Substitutions in a minibinder against a HigA family antitoxin

Target, a HigA family addiction module antitoxin from Halomonadaceae: AQKRKVIVMLFQPSHPGKMIRQNFLEPLSLTMTDLASAMDVSVSSISRIVNEKSEMTADMALRLSYVLGIDAKTWMHMQALYSLHIAEKKFTSGSLVKLNFPSEPEELGEKEFYSDL

Starting binder, 92 residues: DEKIEEDKREIRELLKGIDKDPKDTLEKLLEVFSRLQGHYEEEEIRLQEELKKTKDPEERKELKKELFKVRRDYVKAEVAKMLIKEELKRLQ

Folding the sequences together gives this model.
């Protein structure tokens, strides 16, 4: 209970490869070769994702959804959360500006403006 | 099995009231999903023990299918908790 509350307060998204390794391969005693064969991809392709060296692609997410039964959108969402977390660590806004779009012109001012054209 | 179905019912009931008090409801959902995962872990342990005792190839195949389904359901709960934690962070 105490450990679970700390996890909520310190949420850090995991790479989808960690989910595959820790929650499918290890508990089910499946090898990367087993998964690659089922997905009809190279072992190196699986290894790069499982070791968090490559981002989840939509193609891989679709193959994983068929093979593992977790929706492709879920795999892509996990990747997005992870990628944003990593990017946020490096993010600075010092050179960035918010775009400030003016409200619609006031009615009277607009007509007077164009009357000289 | 009975405990799993009870937890699933509680989740459905909590979702009916989510609009009234979203933060409190999400916190309660985290607790129920965690409890549900505990029941899936118990079922997984039971299936692994049975698999160790089983020699018949067809029985082993059926046990492995069931083990996969329980693992998949555990992962779905983990994803739900991840999404709930993200939303709770936003509501702060």
């Amino acid at each position: 209970a105490q450990k679970r509350k700390v996890i909520v307060m310190l949420f850090q998204p995991s790479h989808p490869g960690k989910m595959i390794r820790q929650n499918f391969l290890e508990p089910l005693s499946l090898t990367m070769t087993d998964l690659a064969s089922a997905m009809d991809v190279s072992v190196s392709s699986i290894s790069r994702i499982v070791n968090e060296k490559s981002e989840m692609t939509a193609d891989m997410a679709l193959r994983l959804s068929y093979v593992l039964g977790i929706d492709a959108k879920t795999w892509m969402h996990m990747q997005a959360l992870y990628s944003l977390h990593i990017a946020e660590k490096k993010f600075t806004s010092g050179s960035l500006v918010k775009l400030n779009f003016p409200s619609e012109p006031e009615e009277l001012g607009e007509k007077e403006f164009y009357s000289d054209l | 099995d009975e405990k799993i179905e009870e937890d699933k019912r509680e989740i459905r009931e909590l979702l009916k009231g989510i609009d009234k008090d979203p933060k409190d409801t999400l916190e309660k959902l985290l607790e129920v999903f965690s409890r549900l995962q505990g029941h899936y872990e118990e079922e997984e342990i039971r299936l692994q023990e049975e698999l160790k005792k089983t020699k018949d190839p067809e029985e082993r195949k059926e046990l492995k299918k069931e083990l996969f389904k329980v693992r998949r359901d555990y992962v779905k709960a983990e994803v739900a908790k991840m999404l709930i934690k993200e939303e709770l962070k936003r509501l702060q």

The starting binder lays its third helix across a largely nonpolar, mostly helical site. One end of the site comprises target Met19, Asn23, Phe24, Pro27, Leu28 and Ile70, and the other Phe11, His77, Met78 and Leu81. All structures and binding changes here are computed, not measured in the laboratory. Each variant is compared with the baseline, the best design up to that point.

1. The first variant combines V75T, K89I and Q92H. Binder Val75 sits against target Met19, Asn23, Phe24 and Ile70, while Lys89 and Gln92 make no lasting contact. The combination likely favors complex formation and becomes the baseline. Binder Thr75 keeps those neighbors and hydrogen-bonds to target Asn23, as binder Glu78 now does, and Ile89 reaches target Phe11. A hydroxyl added without extra bulk plausibly helps, although no substitution is isolated.

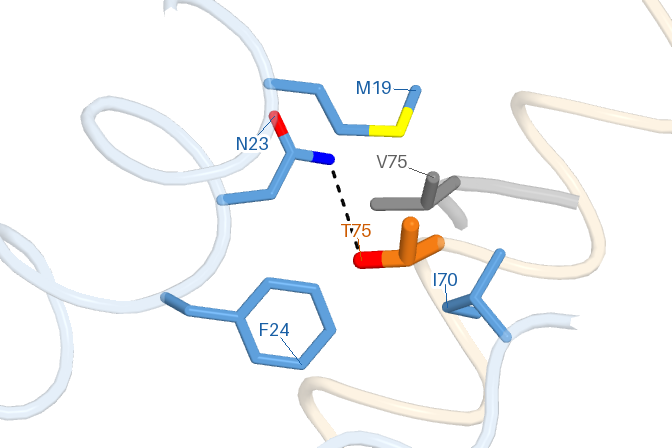
V75T with target Met19, Asn23, Phe24 and Ile70; close-ups show the old side chain in gray, the new in orange and target residues in blue. In every panel, a dashed line is a polar contact in that particular model; the text follows the consensus of the predictions, so the two can differ.

2. V79A, E86S and I89V shorten three side chains. Binder Val79 touches target Met19 and Thr74, Glu86 touches target Leu81 and hydrogen-bonds to His77, and Ile89 meets target Phe11. The variant is predicted to bind better, and all three are carried forward. Ala79 now meets target Met78, Ser86 target Phe11 and Leu81, and Val89 target Val8 and Phe11. Binder Met82 also gains target Pro13 and Ser14, suggesting that smaller residues let the helix settle closer.

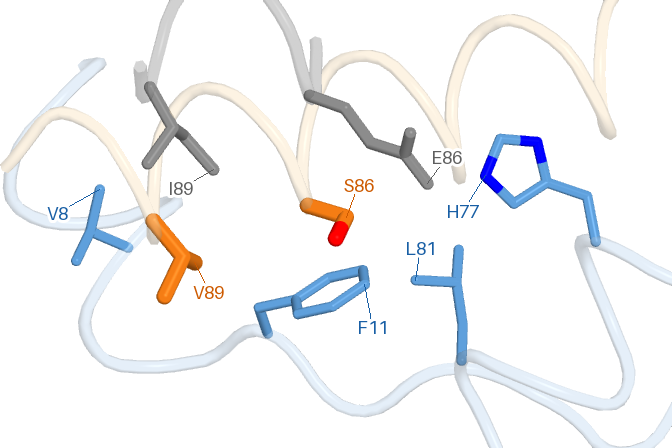
E86S and I89V with target Val8, Phe11, His77 and Leu81.

3. L88I alters a binder leucine resting on target Arg4. The modelled association seems to hold, and the baseline stays. Ile88 adds target Ile7, while binder Glu78 loses its hydrogen bond to target Asn23. These changes may offset each other, or both may matter little.

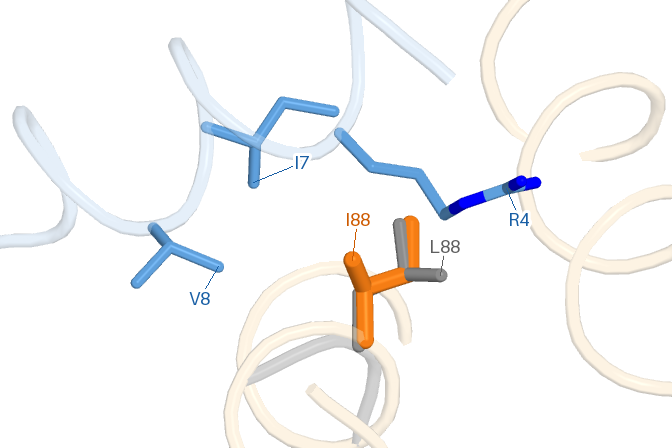
L88I with target Arg4, Ile7 and Val8.

4. L83F, K85R and S86Q enlarge three residues. Binder Leu83 contacts target His77 and Leu81, Lys85 target Ile7 and Phe11, and Ser86 target Phe11 and Leu81. When these enter the binder, predicted affinity holds, and the baseline is kept. Phe83 spreads onto target Thr74 and Met78, but Arg85 keeps only target Phe11 and Gln86 only target Leu81. The ring's wider reach may be cancelled by losses elsewhere.

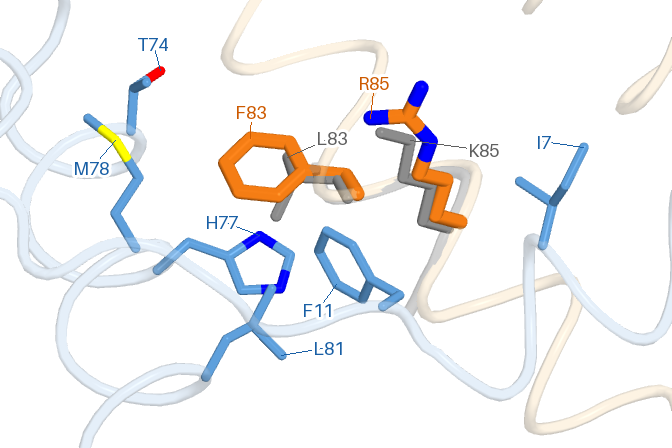
L83F and K85R with target Ile7, Phe11, Thr74, His77, Met78 and Leu81.

5. T75R replaces the binder threonine that hydrogen-bonds to target Asn23 and lies against Phe24 and Ile70. Predicted affinity relative to the baseline falls sharply, and the variant is discarded. No reliable bound arrangement emerges. A long, charged side chain probably cannot fit this enclosed, largely nonpolar spot.

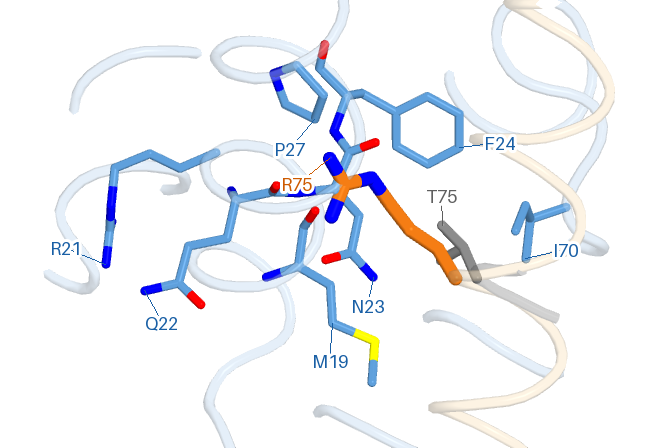
T75R laid onto the baseline pose, with nearby target residues including Met19, Asn23, Phe24 and Ile70.

6. T75G removes the same side chain from among target Asn23, Phe24 and Ile70. Taken on its own, it appears to disfavor predicted binding and is not kept. Gly75 only grazes the target, and target Asn23 hydrogen-bonds to binder Arg71 in place of Thr75 and Glu78. Glycine presumably leaves a gap and may also weaken the helix.

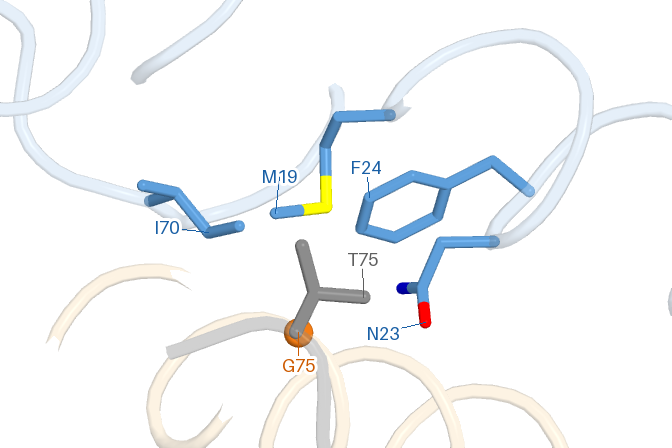
T75G with target Met19, Asn23, Phe24 and Ile70.

7. R72L, T75D and M82H are made together. Binder Arg72 touches target Phe24 and Gly69, Thr75 bonds to target Asn23, and Met82 spans target Phe11, Pro13, Ser14, Met78 and Leu81. The set likely disfavors complex formation strongly and is rejected. The complex cannot be modelled with confidence. Burying a carboxylate at position 75 or losing the flexible methionine could each be costly, but the effects are not separable.

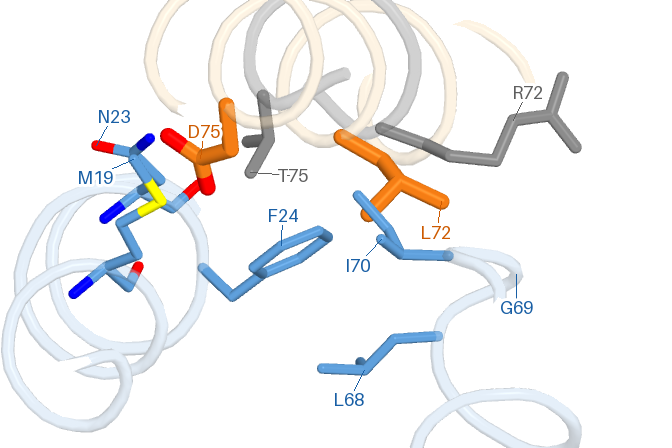
T75D and R72L laid onto the baseline pose, with target Met19, Asn23, Phe24, Leu68, Gly69 and Ile70.

8. The next substitutions are D24S, T75V and V89P. Binder Asp24 forms a salt bridge with target Arg4, Thr75 bonds to target Asn23, and Val89 covers target Val8 and Phe11. The variant is predicted to bind far worse and is dropped. Val75 keeps its packing without the hydrogen bond, Ser24 and Pro89 make no persistent contact, and binder Glu27 also loses target Arg4. Proline may distort the helix end, compounding the polar losses.

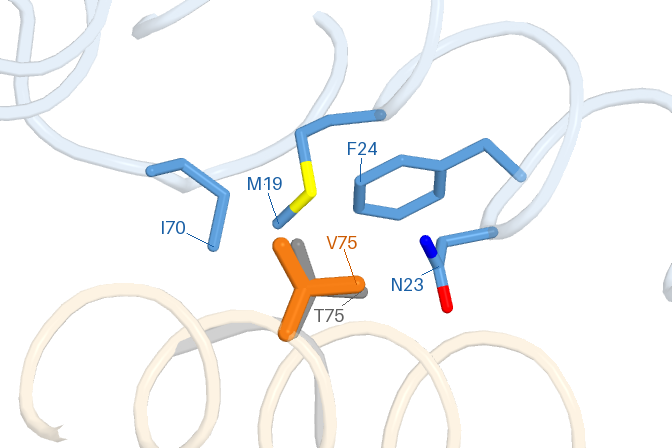
T75V with target Met19, Asn23, Phe24 and Ile70.

9. T75I alone changes the binder threonine bonded to target Asn23. The modelled association seems to deteriorate greatly, so Thr75 stays. Ile75 still touches target Asn23, Phe24 and Ile70, but neither it nor binder Glu78 hydrogen-bonds to Asn23, and binder Phe68 loses target Leu28. With the arginine and glycine results, this suggests a spot suited to a small side chain bearing a hydroxyl.

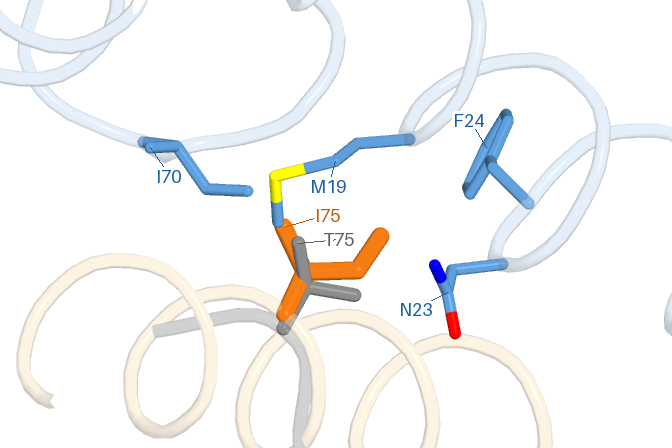
T75I with target Met19, Asn23, Phe24 and Ile70.

10. K23W, K76L and H92V alter binder residues that touch target Arg4, Ile70 and Val8, respectively. When they are introduced, predicted affinity falls, and none is retained. Each new residue keeps its partner and Trp23 adds target Ile7, but binder Glu27 loses its salt bridge to target Arg4 and binder Leu30 leaves target Ile7. The bulky tryptophan may displace these neighbors, though the other substitutions could contribute.

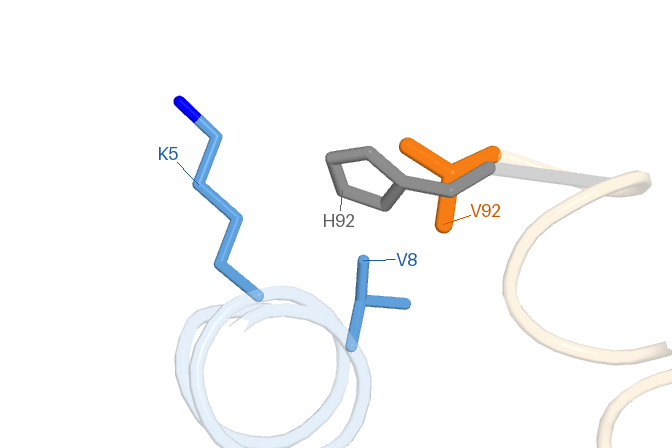
H92V with target Lys5 and Val8.

11. F68E, R72F and V89T come next. Binder Phe68 rests on target Phe24, Leu28 and Leu68, Arg72 on target Phe24 and Gly69, and Val89 on target Val8 and Phe11. Predicted affinity drops far below the baseline, which stands. No dependable pose is obtained. Placing a charge where an aromatic ring covered a hydrophobic patch is a plausible cause, though not tested alone.

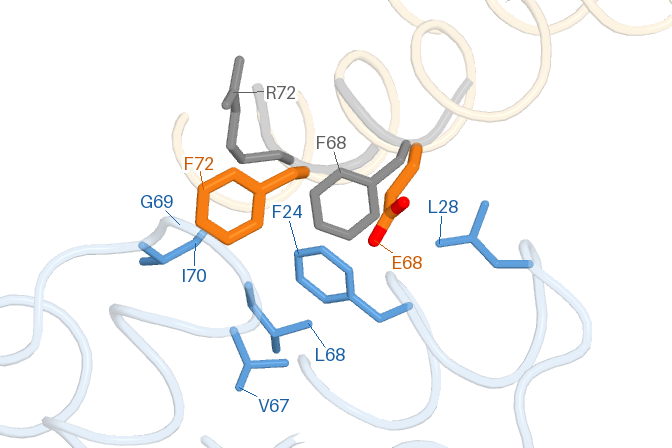
R72F and F68E laid onto the baseline pose, with target Phe24, Leu28, Val67, Leu68, Gly69 and Ile70.

12. E27Q, Y74R and E78A each change a charge. Binder Glu27 forms a salt bridge with target Arg4, Tyr74 brushes target Asn23, and Glu78 touches target Met19 and hydrogen-bonds to Asn23. Taken together, they appear to disfavor predicted binding heavily and are discarded. The binder's placement becomes uncertain, perhaps because polar partners for two separate parts of the target vanish at once.

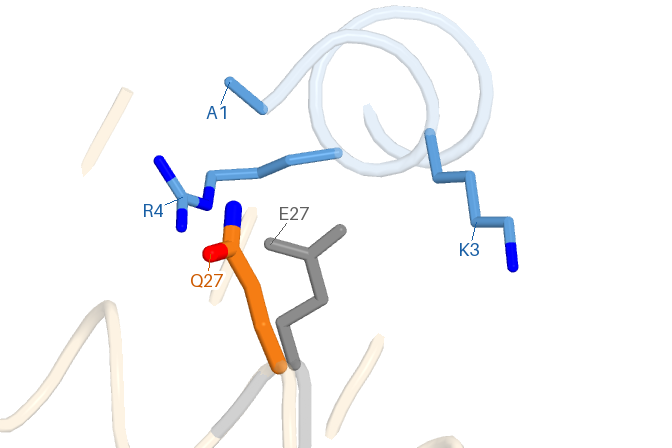
E27Q laid onto the baseline pose, with target Ala1, Lys3 and Arg4.

13. E27Q is now joined by R72Q and K76I. Binder Glu27 pairs with target Arg4, Arg72 touches target Phe24 and Gly69, and Lys76 lies on target Ile70. These substitutions likely disfavor complex formation by a wide margin and are not kept. Gln27 touches target Arg4 without a salt bridge, Gln72 hydrogen-bonds to the backbone of target Leu68, and Ile76 stays on target Ile70. The new bond apparently cannot compensate for the other changes.

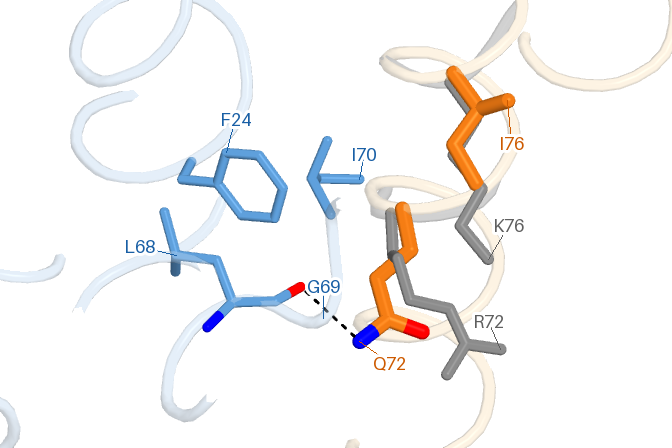
R72Q and K76I with target Phe24, Leu68, Gly69 and Ile70.

14. K76I alone replaces the binder lysine on target Ile70. The variant is predicted to bind worse and is dropped. Ile76 keeps that contact, so the loss is not obviously local; binder Met82 loses target Ser14, and binder Leu88 loses target Arg4. Lysine's flexible chain may suit this position better than a branched one. The milder decline suggests that E27Q, R72Q or both added to the loss in variant 13.

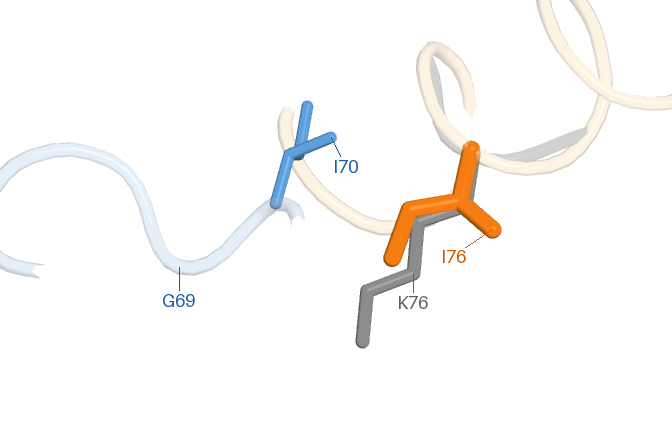
K76I with target Gly69 and Ile70.

15. L83I changes the binder leucine against target His77 and Leu81. The modelled association seems to improve, and this becomes the baseline. Ile83 touches only target His77, and the salt bridge from binder Asp24 to target Arg4 disappears. The contacts do not explain the gain, but as with Phe83, broader contact is no guide to the outcome here.

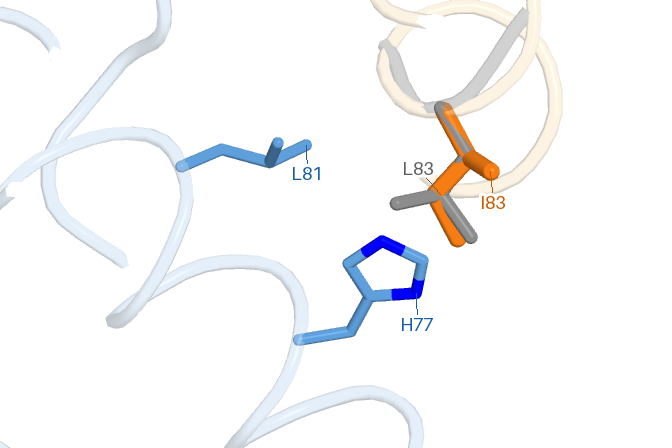
L83I with target His77 and Leu81.

16. V70D changes a third-helix binder residue with no lasting target contact. When it is introduced, predicted affinity rises, and it is carried forward. Asp70 also stays clear of the target. Binder Tyr74 now rests on target Asn23, while binder Arg71 loses target Leu28 and a hydrogen bond to the Asn23 backbone. The effect is presumably indirect, and these shifts do not account for it.

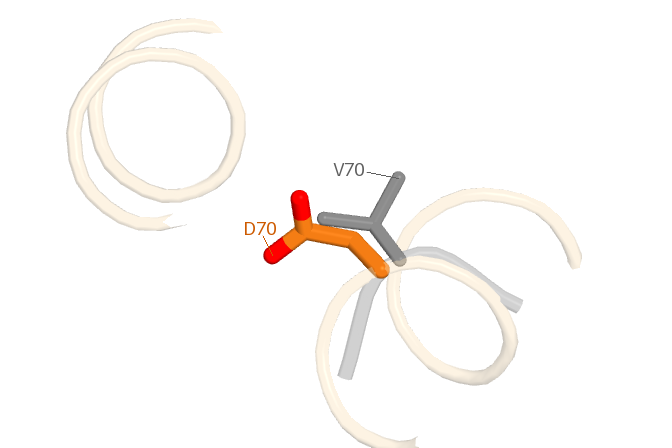
V70D, with no target residue close enough to be drawn.

The best design overall is variant 16, which is predicted to bind far better than the start and has a confidently modelled interface. It differs from the start by V70D, V75T, V79A, L83I, E86S, K89V and Q92H.

Final binder: DEKIEEDKREIRELLKGIDKDPKDTLEKLLEVFSRLQGHYEEEEIRLQEELKKTKDPEERKELKKELFKDRRDYTKAEAAKMIIKSELVRLH

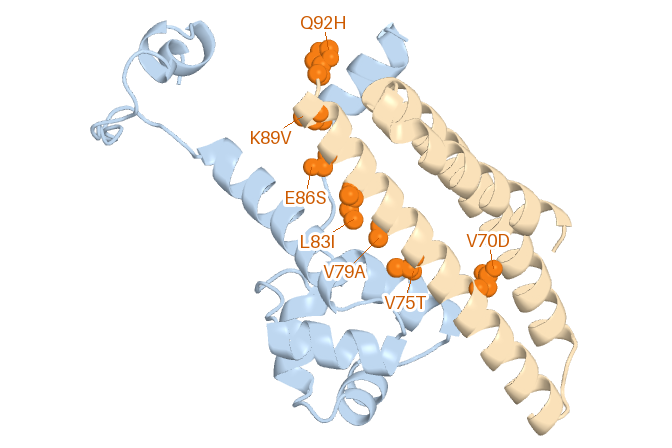
The final complex, with the target in pale blue, the binder in pale orange and side chains that differ from the start as orange spheres.

For this target, the predictions favor a helix that covers the nonpolar surface closely and offers hydrogen bonds to target Asn23. The clearest preference is for threonine at binder position 75, which bonds to that asparagine alongside binder Glu78. Lys76 is preferred to isoleucine over target Ile70, and Ile83 to leucine beside target His77. Away from the interface, Asp70 is preferred to valine.

Other preferences rest on combined substitutions and are less certain. They include an aromatic ring at binder position 68 over target Phe24, Leu28 and Leu68, arginine at 72 beside target Gly69, and methionine at 82 against target Met78 and Leu81. Small residues are favored at 79 and 86, valine at 89 on target Val8 and Phe11, and an acid at 27 facing target Arg4. The predictions argue against extra bulk, charge or glycine at position 75 and, more tentatively, against charge at 68 or proline at 89.